Side-chain recognition between a nanobody and a Corynebacterium HMA domain

The target is an HMA domain-containing protein from Corynebacterium, represented by this sequence: MTKNYSISGPSTEAAVDSLVDEVQLVRGIHTVDVDLENGRLTVSGEDFSGEEILQAIATAGYTLTNE

The binder is a nanobody (VHH) with this starting sequence: QLQLVESGGGLVQAGGSLRLSCTASGSMRYMGWFRQGPGKEREFVAVINTRSGRPYYVDSVKGRFTISRDNAKNTLYLQMNSLKSEDTAVYYCAALSRYNRRDADYWGKGTRVTVSS

Predicted complex (target, then binder):
Amino acid sequence: MTKNYSISGPSTEAAVDSLVDEVQLVRGIHTVDVDLENGRLTVSGEDFSGEEILQAIATAGYTLTNE
Amino acid sequence: QLQLVESGGGLVQAGGSLRLSCTASGSMRYMGWFRQGPGKEREFVAVINTRSGRPYYVDSVKGRFTISRDNAKNTLYLQMNSLKSEDTAVYYCAALSRYNRRDADYWGKGTRVTVSS
């Protein structure tokens, strides 16, 4: 299962590392790819919760955008 | 272009310990270890974020294995304690540009670990 999120937020390496850290903690996540140039977070895994991903994004200081 | 050379594999009794080393010609954001047991798919063991030092482990090794890195020597370590027969595998050093539990951008040649009962 693969999901894409449009996001906006800090562009520093430390912030991106924190986003990866929060997202990979969600049960069932296998891959986390952050592409800030295009404002995209792509996650893949099995049986993971979209709500938990949204919470991870917010915890890391990012917001969803309307795309 | 990134060279990874593992060492430290061998034969060890169940319950024993072994330390693997990987000498790297450079680094990527994530460096770690995968393994392939007899007749099995290659599986994720551990990675470390080379900027933050944060380690990530597969559940089956948590509390028994410790990944660490010596930045001055560009050397990655895997300390394996309380070894079990199911830990028998070829262990591969790996370098990854992004977090991935299924694949890596660069691989070493592997070092064999055999755990006997």

The site on the target has a helical side and a strand side. The helical side presents the acidic residues E13, D17 and D21, together with V16, V20 and Q24. The strand runs through H30, T31, V32, D33 and V34, with I29 and E46 in nearby loops. The starting nanobody meets the helix with R29 in CDR1 and with N49, R51, R54 and Y56 in the CDR2 region, while residues 98 to 102 of CDR3 lie along the strand. Numbering is sequential along each chain and follows no antibody scheme.

All structures and outcomes here are computed, and none rests on a binding measurement. Each variant carries one replacement and is compared with the parent sequence, meaning the best design up to that point.

The first variant changes Y to N at position 99 of the binder. The tyrosine lies against target V20, Q24 and V32, hydrogen-bonds to Q24, and pairs its backbone with that of V32. Predicted binding is greatly reduced, and the variant cannot be placed on the target with confidence. Asparagine is probably too small and polar to cover the nonpolar surface between helix and strand.

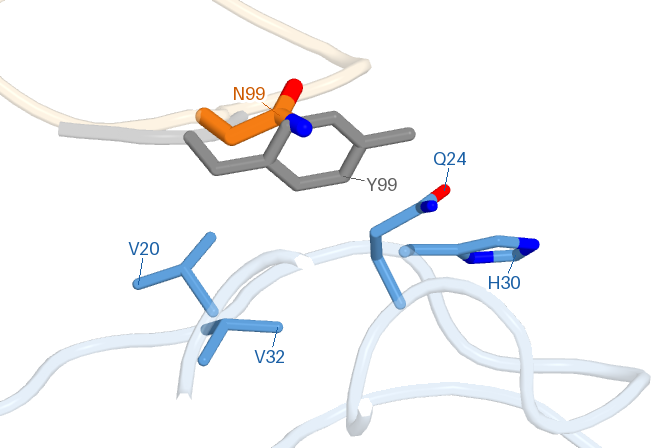
Y to N at position 99, laid onto the parent's pose, with the old side chain in gray, the new one in orange, and target V20, Q24, H30 and V32 in blue. The close-ups each come from a single predicted structure, whose polar contacts are dashed; some don't hold up in repeat predictions, and the text doesn't count them.

Next door, R to E at position 98 reverses the charge of a residue that rests on target D33 and forms a salt bridge with it. Predicted binding is essentially unchanged, and the parent sequence stays. The glutamate still rests on D33, despite bringing like charges together. This tolerance suggests that the salt bridge contributes little overall.

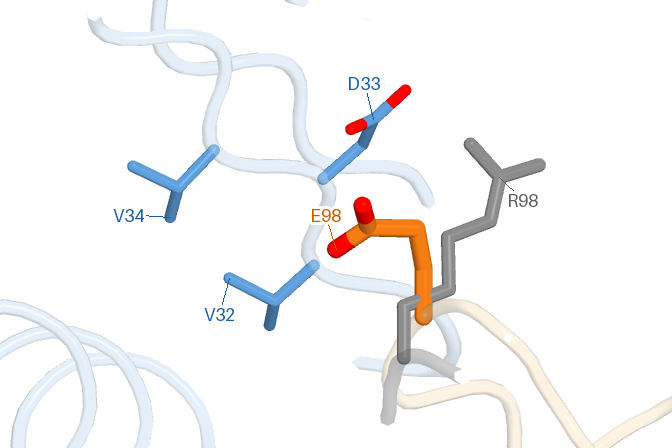
R to E at position 98, with target V32, D33 and V34.

Binder Y56 hydrogen-bonds to target D21 and leans on Q24. With Y to D at position 56, predicted binding is reduced. The aspartate only grazes Q24, and binder Y99 loses its hydrogen bond to that residue while gaining contact with target T31. The loss of the ring is a likely cause, perhaps compounded by a negative charge facing an acidic helix.

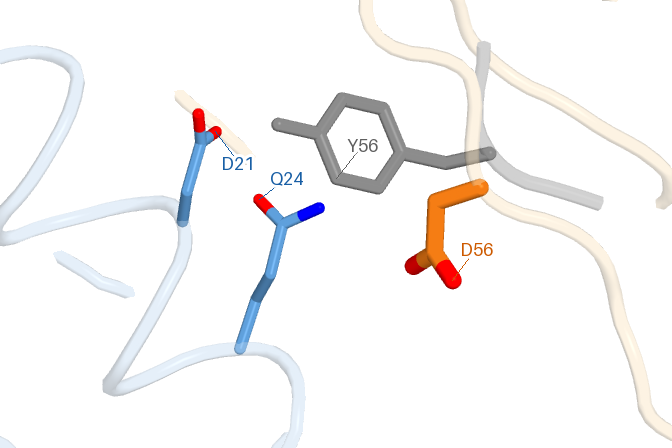
Y to D at position 56, with target D21 and Q24.

In CDR3, R to L at position 101 alters a residue whose contact is a main-chain hydrogen bond to the backbone of target H30. The result is a large reduction in predicted binding, with no reliable model of the complex. Leucine could in principle make the same backbone bond, so that contact does not explain the loss.

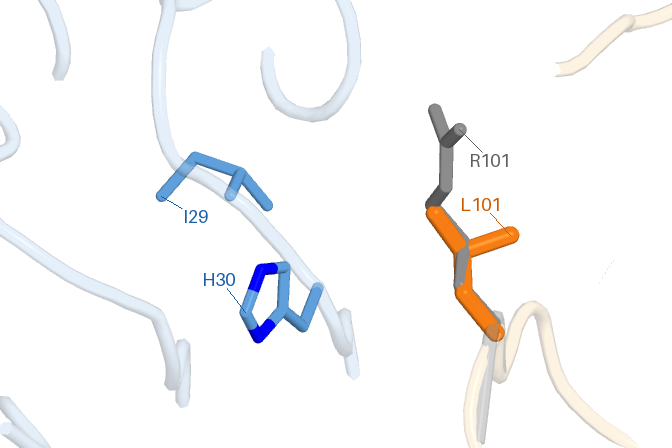
R to L at position 101, laid onto the parent's pose, with target I29 and H30.

The replacement N to Y at position 49 puts a ring where a small amide hydrogen-bonds to target D17. Predicted binding is sharply reduced, and the binder's placement becomes uncertain. A plausible reading is that tyrosine is too bulky to reproduce the short polar link to the helix.

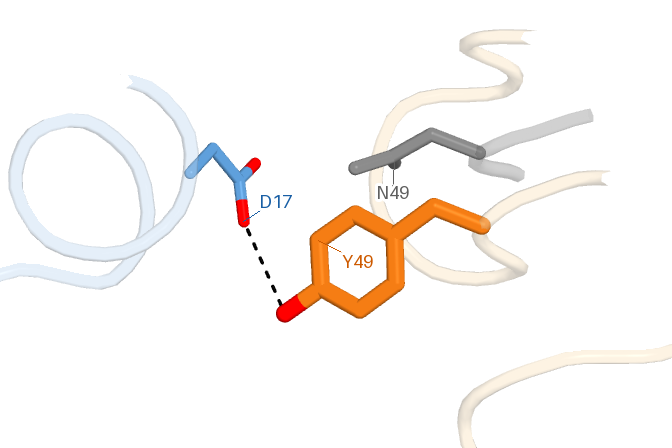
N to Y at position 49, with target D17.

Binder R51 stretches over target E13, A14 and D17, forming a salt bridge with D17. Changing R to T at position 51 improves predicted binding, and this variant becomes the parent sequence. The threonine touches only E13, but binder N49 gains a hydrogen bond to E13 and binder R98 gains contact with target T31. The shorter side chain may let its neighbours settle more favorably, outweighing the lost salt bridge.

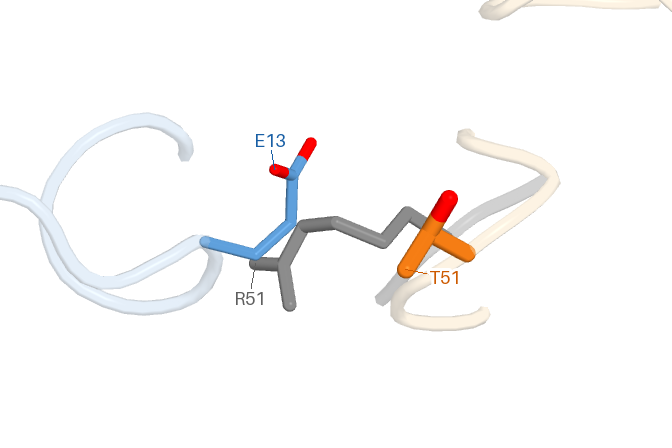
R to T at position 51, with the earlier binder laid onto the new pose and target E13 drawn.

At the far end of the CDR3 contact, R102 lies against target H30 and hydrogen-bonds to it. With R to Q at position 102, predicted binding is greatly reduced. Glutamine keeps both kinds of contact with H30, so the modelled interactions leave this result unexplained.

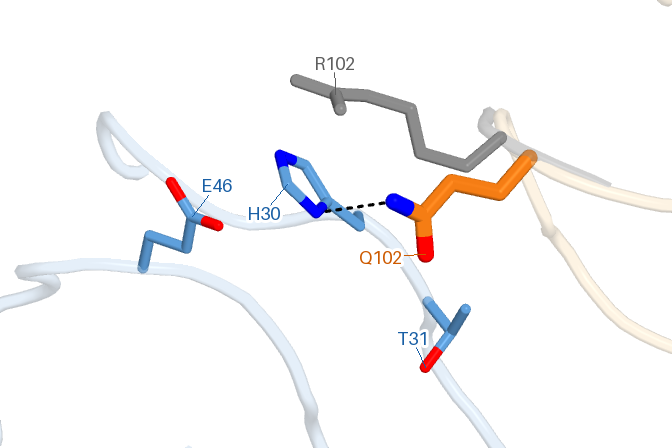
R to Q at position 102, with target H30, T31 and E46.

In the current parent sequence, S52 hydrogen-bonds to target D17. The replacement S to R at position 52 reduces predicted binding. The arginine rests on D17, hydrogen-bonds to target S18 and forms a salt bridge with D21, but its neighbours rearrange. Binder R29 switches its salt bridge from E13 to D17, N49 loses its bond to E13, and R54 shifts its packing from D17 to D21; farther off, R101 gains contact with target H30. The new interactions apparently fail to repay the disturbance along the helix.

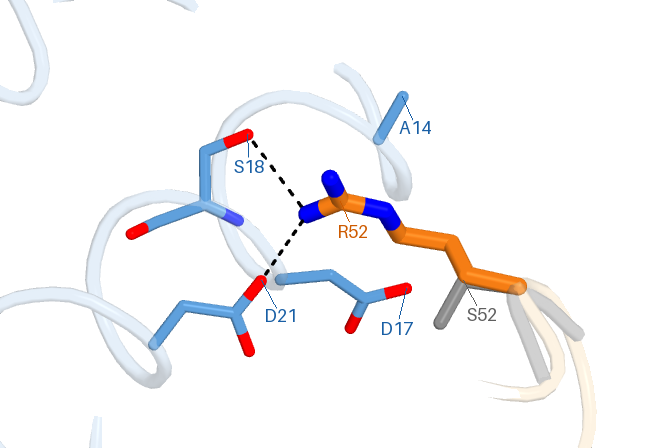
S to R at position 52, with the earlier binder laid onto the new pose and target A14, D17, S18 and D21 drawn.

Another variant has R to E at position 102, reversing the charge of the residue that touches and hydrogen-bonds to target H30. Predicted binding is reduced. Glutamate retains both contacts, yet binder R29 and N49 lose their links to target E13, and R54 moves its packing from D17 to D21. These distant changes may contribute. Charge alone is a poor explanation, since neutral glutamine is the more damaging replacement.

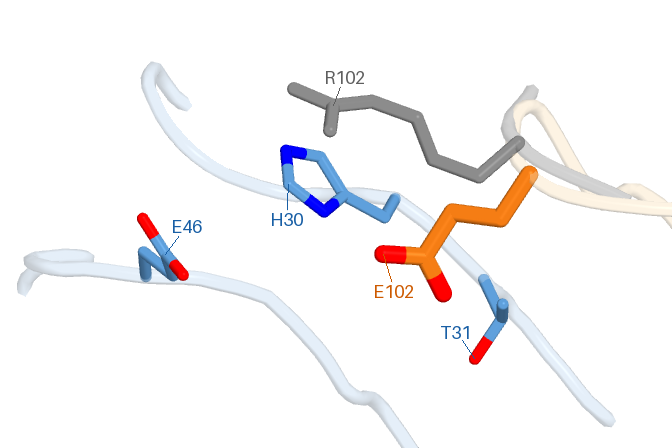
R to E at position 102, with target H30, T31 and E46.

With R to K at position 102, the side chain facing target H30 keeps its positive charge. Here too predicted binding is reduced. Lysine touches H30 without the hydrogen bond. The binder also loses the contacts of N49 with E13, R54 with D17 and Y56 with V20, while R29 gains a salt bridge to D17 and R54 packs against D21. Taken together, the replacements at 102 suggest a preference for arginine's particular shape or its guanidinium group.

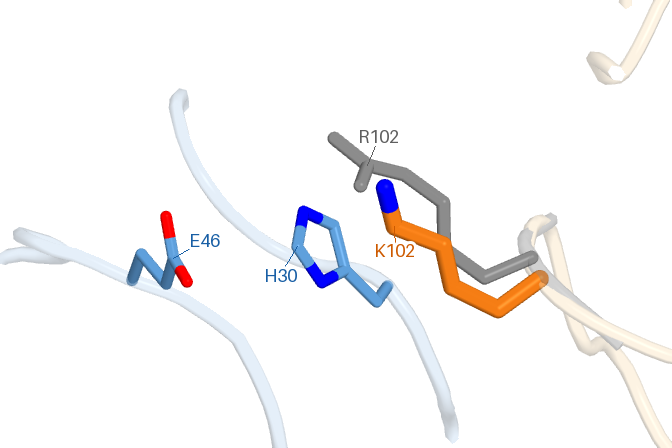
R to K at position 102, with target H30 and E46.

The replacement N to Y at position 49 is also made in the parent sequence carrying T51, where the asparagine hydrogen-bonds to both target E13 and D17. It reduces predicted binding. This time the tyrosine is modelled against D17, but it makes neither hydrogen bond. The penalty is milder than in the starting sequence, and both results point to a need for a compact polar group.

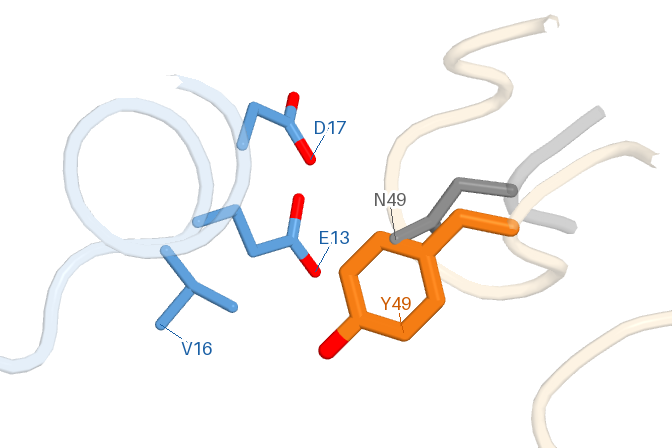
N to Y at position 49, with target E13, V16 and D17.

Binder R98 now lies across target T31 and D33. When the replacement is R to Y at position 98, predicted binding is improved, and the parent sequence takes on Y98 alongside T51. Tyrosine touches the same residues, so the gain does not come from a new partner. Its flat, less flexible ring may simply fit the strand surface better. That would agree with the glutamate variant, in which packing persists and the sign of the charge matters little.

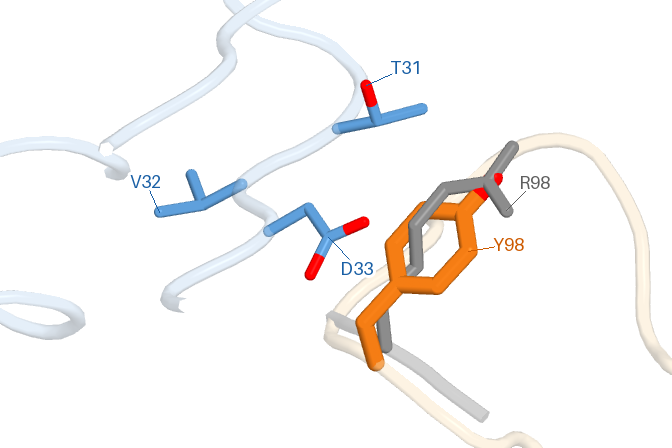
R to Y at position 98, with target T31, V32 and D33.

In this parent sequence, Y56 covers target V20, D21 and Q24 and hydrogen-bonds to D21. Changing Y to K at position 56 greatly reduces predicted binding, and no dependable bound arrangement emerges. Lysine might seem a natural partner for D21, but charges of both signs have now fared worse than tyrosine. The position probably depends on a broad ring lying against the helix.

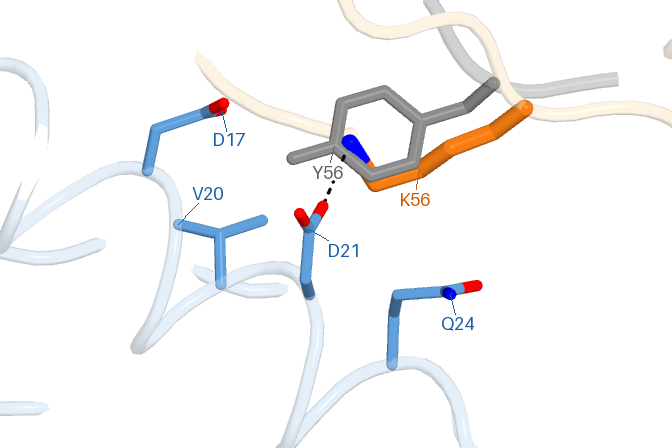
Y to K at position 56, with target D17, V20, D21 and Q24.

Nearby, binder R54 runs past target D17, touching it, and forms a salt bridge with D21. For N in its place, the replacement R to N at position 54, predicted binding is strongly reduced. Asparagine offers D21 only a neutral hydrogen bond. Binder S52 loses its bond to D17, Y56 loses contact with V20, and R29 trades E13 for D17. A new salt bridge from binder R102 to target E46 appears insufficient to offset the lost charge and reach at the helix.

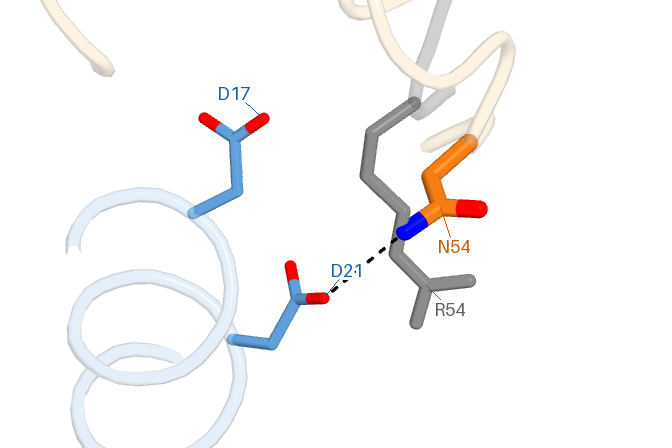
R to N at position 54, with target D17 and D21.

The replacement R to K at position 54 presents a different basic group to target D17 and D21. Predicted binding remains about the same, so the parent sequence keeps its arginine. Lysine lies against D21 and preserves the salt bridge, although binder Y56 loses its hydrogen bond to that residue. Set beside the asparagine variant, this suggests that a long, positively charged side chain is the main requirement.

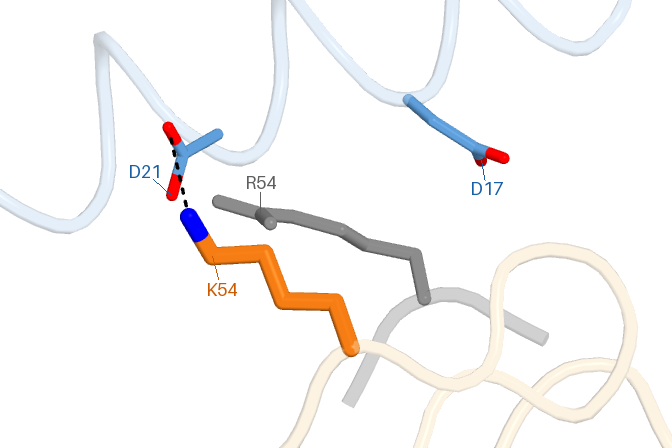
R to K at position 54, with target D17 and D21.

With S to T at position 52, a methyl group is added to the residue that hydrogen-bonds to target D17. Predicted binding is greatly reduced, and the complex is no longer modelled with confidence. Threonine still has a hydroxyl, so its branching may crowd the loop or misdirect that group. Since arginine also fares worse than serine, small size seems to matter here.

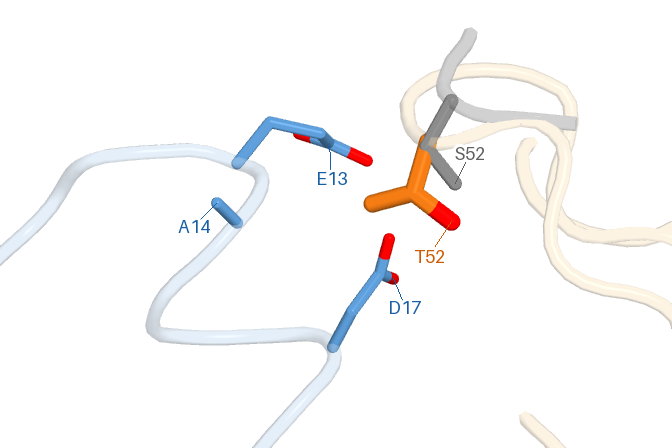
S to T at position 52, laid onto the parent's pose, with target E13, A14 and D17.

Changing Y to W at position 56 enlarges the ring that covers target V20, D21 and Q24 and hydrogen-bonds to D21. Predicted binding is improved, and W56 joins T51 and Y98 in the parent sequence. Tryptophan keeps all these contacts and extends to D17, while binder R29 gains a hydrogen bond to the backbone of target V34. The indole likely suits this spot because it covers more of the helix while still supplying a hydrogen-bond donor, a combination that neither aspartate nor lysine offers.

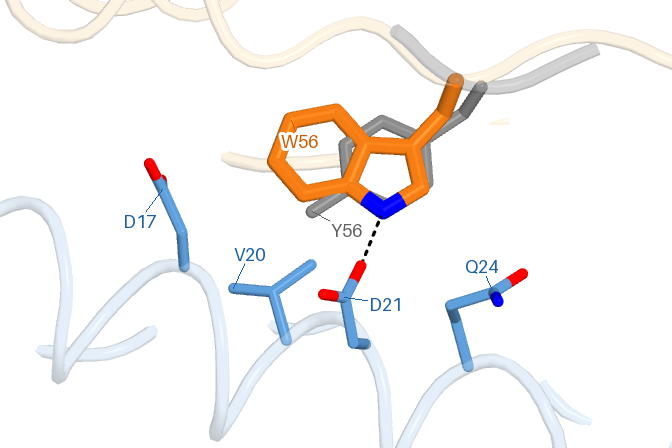
Y to W at position 56, with target D17, V20, D21 and Q24.

The replacement N to Q at position 49 lengthens by one methylene the amide side chain that bridges target E13 and D17. A large reduction in predicted binding follows, and the variant has no trustworthy position on the target. Because the functional group is the same, reach and geometry are the likely issue, as the tyrosine variants also suggest.

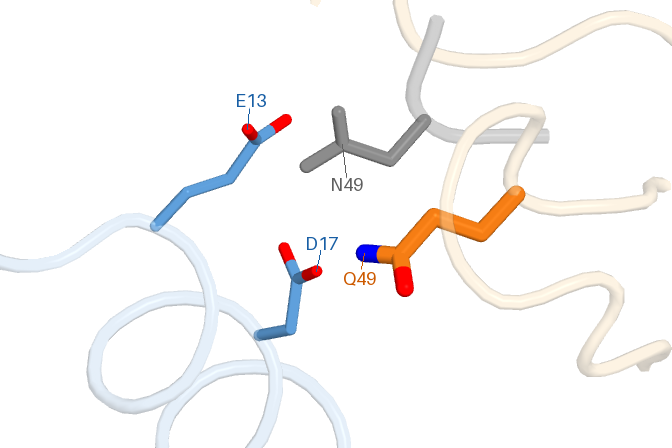
N to Q at position 49, with target E13 and D17.

In CDR1, R29 forms a salt bridge with target E13 and hydrogen-bonds to the backbone of V34. With R to M at position 29, predicted binding is greatly reduced. Methionine makes no persistent contact with the target. It has much of arginine's length but lacks the charge and the donors, which probably serve to tie the binder to helix and strand at once.

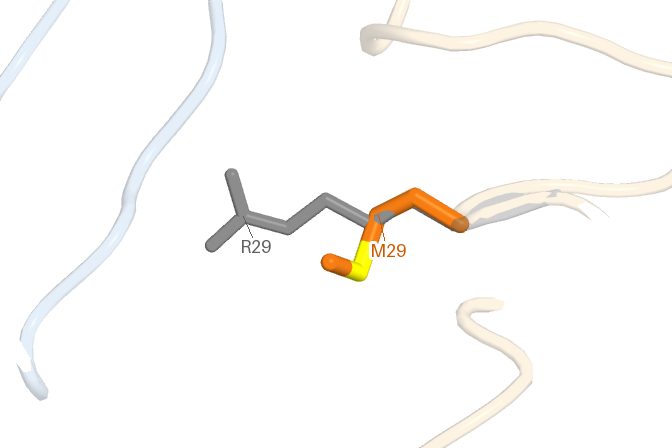
R to M at position 29, with the earlier binder laid onto the new pose and no target residue near enough to be drawn.

The best design of the series combines R to T at position 51, Y to W at position 56 and R to Y at position 98. Its predicted binding is greatly improved over the start, and its interface is modelled with confidence. Its sequence is: QLQLVESGGGLVQAGGSLRLSCTASGSMRYMGWFRQGPGKEREFVAVINTTSGRPWYVDSVKGRFTISRDNAKNTLYLQMNSLKSEDTAVYYCAALSYYNRRDADYWGKGTRVTVSS

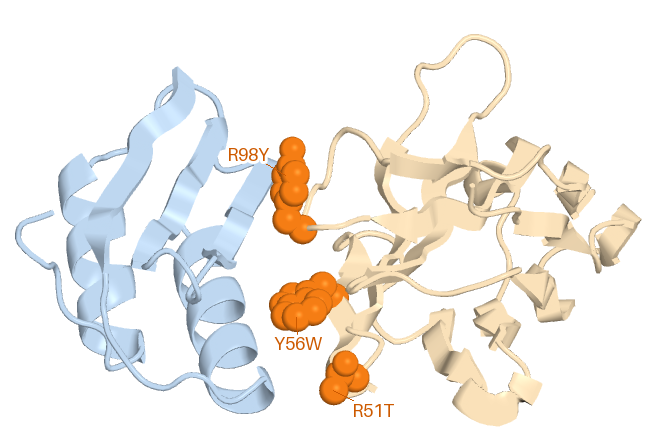
The whole final complex, with the target in pale blue, the binder in pale orange, and the side chains that differ from the start as orange spheres.

Against the target's acidic helix, the predictions favor precisely placed charges and hydrogen-bond donors. These are arginine at binder position 29 for E13, arginine or lysine at 54 for D21, asparagine at 49 between E13 and D17, and serine at 52 beside D17. More positive charge is not automatically helpful, since threonine is preferred to arginine at 51 and serine to arginine at 52, even though arginine can form a salt bridge from either position.

The predictions also favor aromatic side chains where the binder lies across the target surface: tryptophan at 56 on the helix around V20, tyrosine at 99 between V20, Q24 and V32, and tyrosine at 98 over T31 and D33. Binder residues 99 and 101 pair their backbones with the target strand, and arginine is best retained at 101 and 102, although the contacts do not show why. The changes to avoid, on these predictions, are enlarging 49 or 52 by even one carbon, exchanging the rings at 56 or 99 for charged or small polar groups, and removing the positive charge at 29 or 54.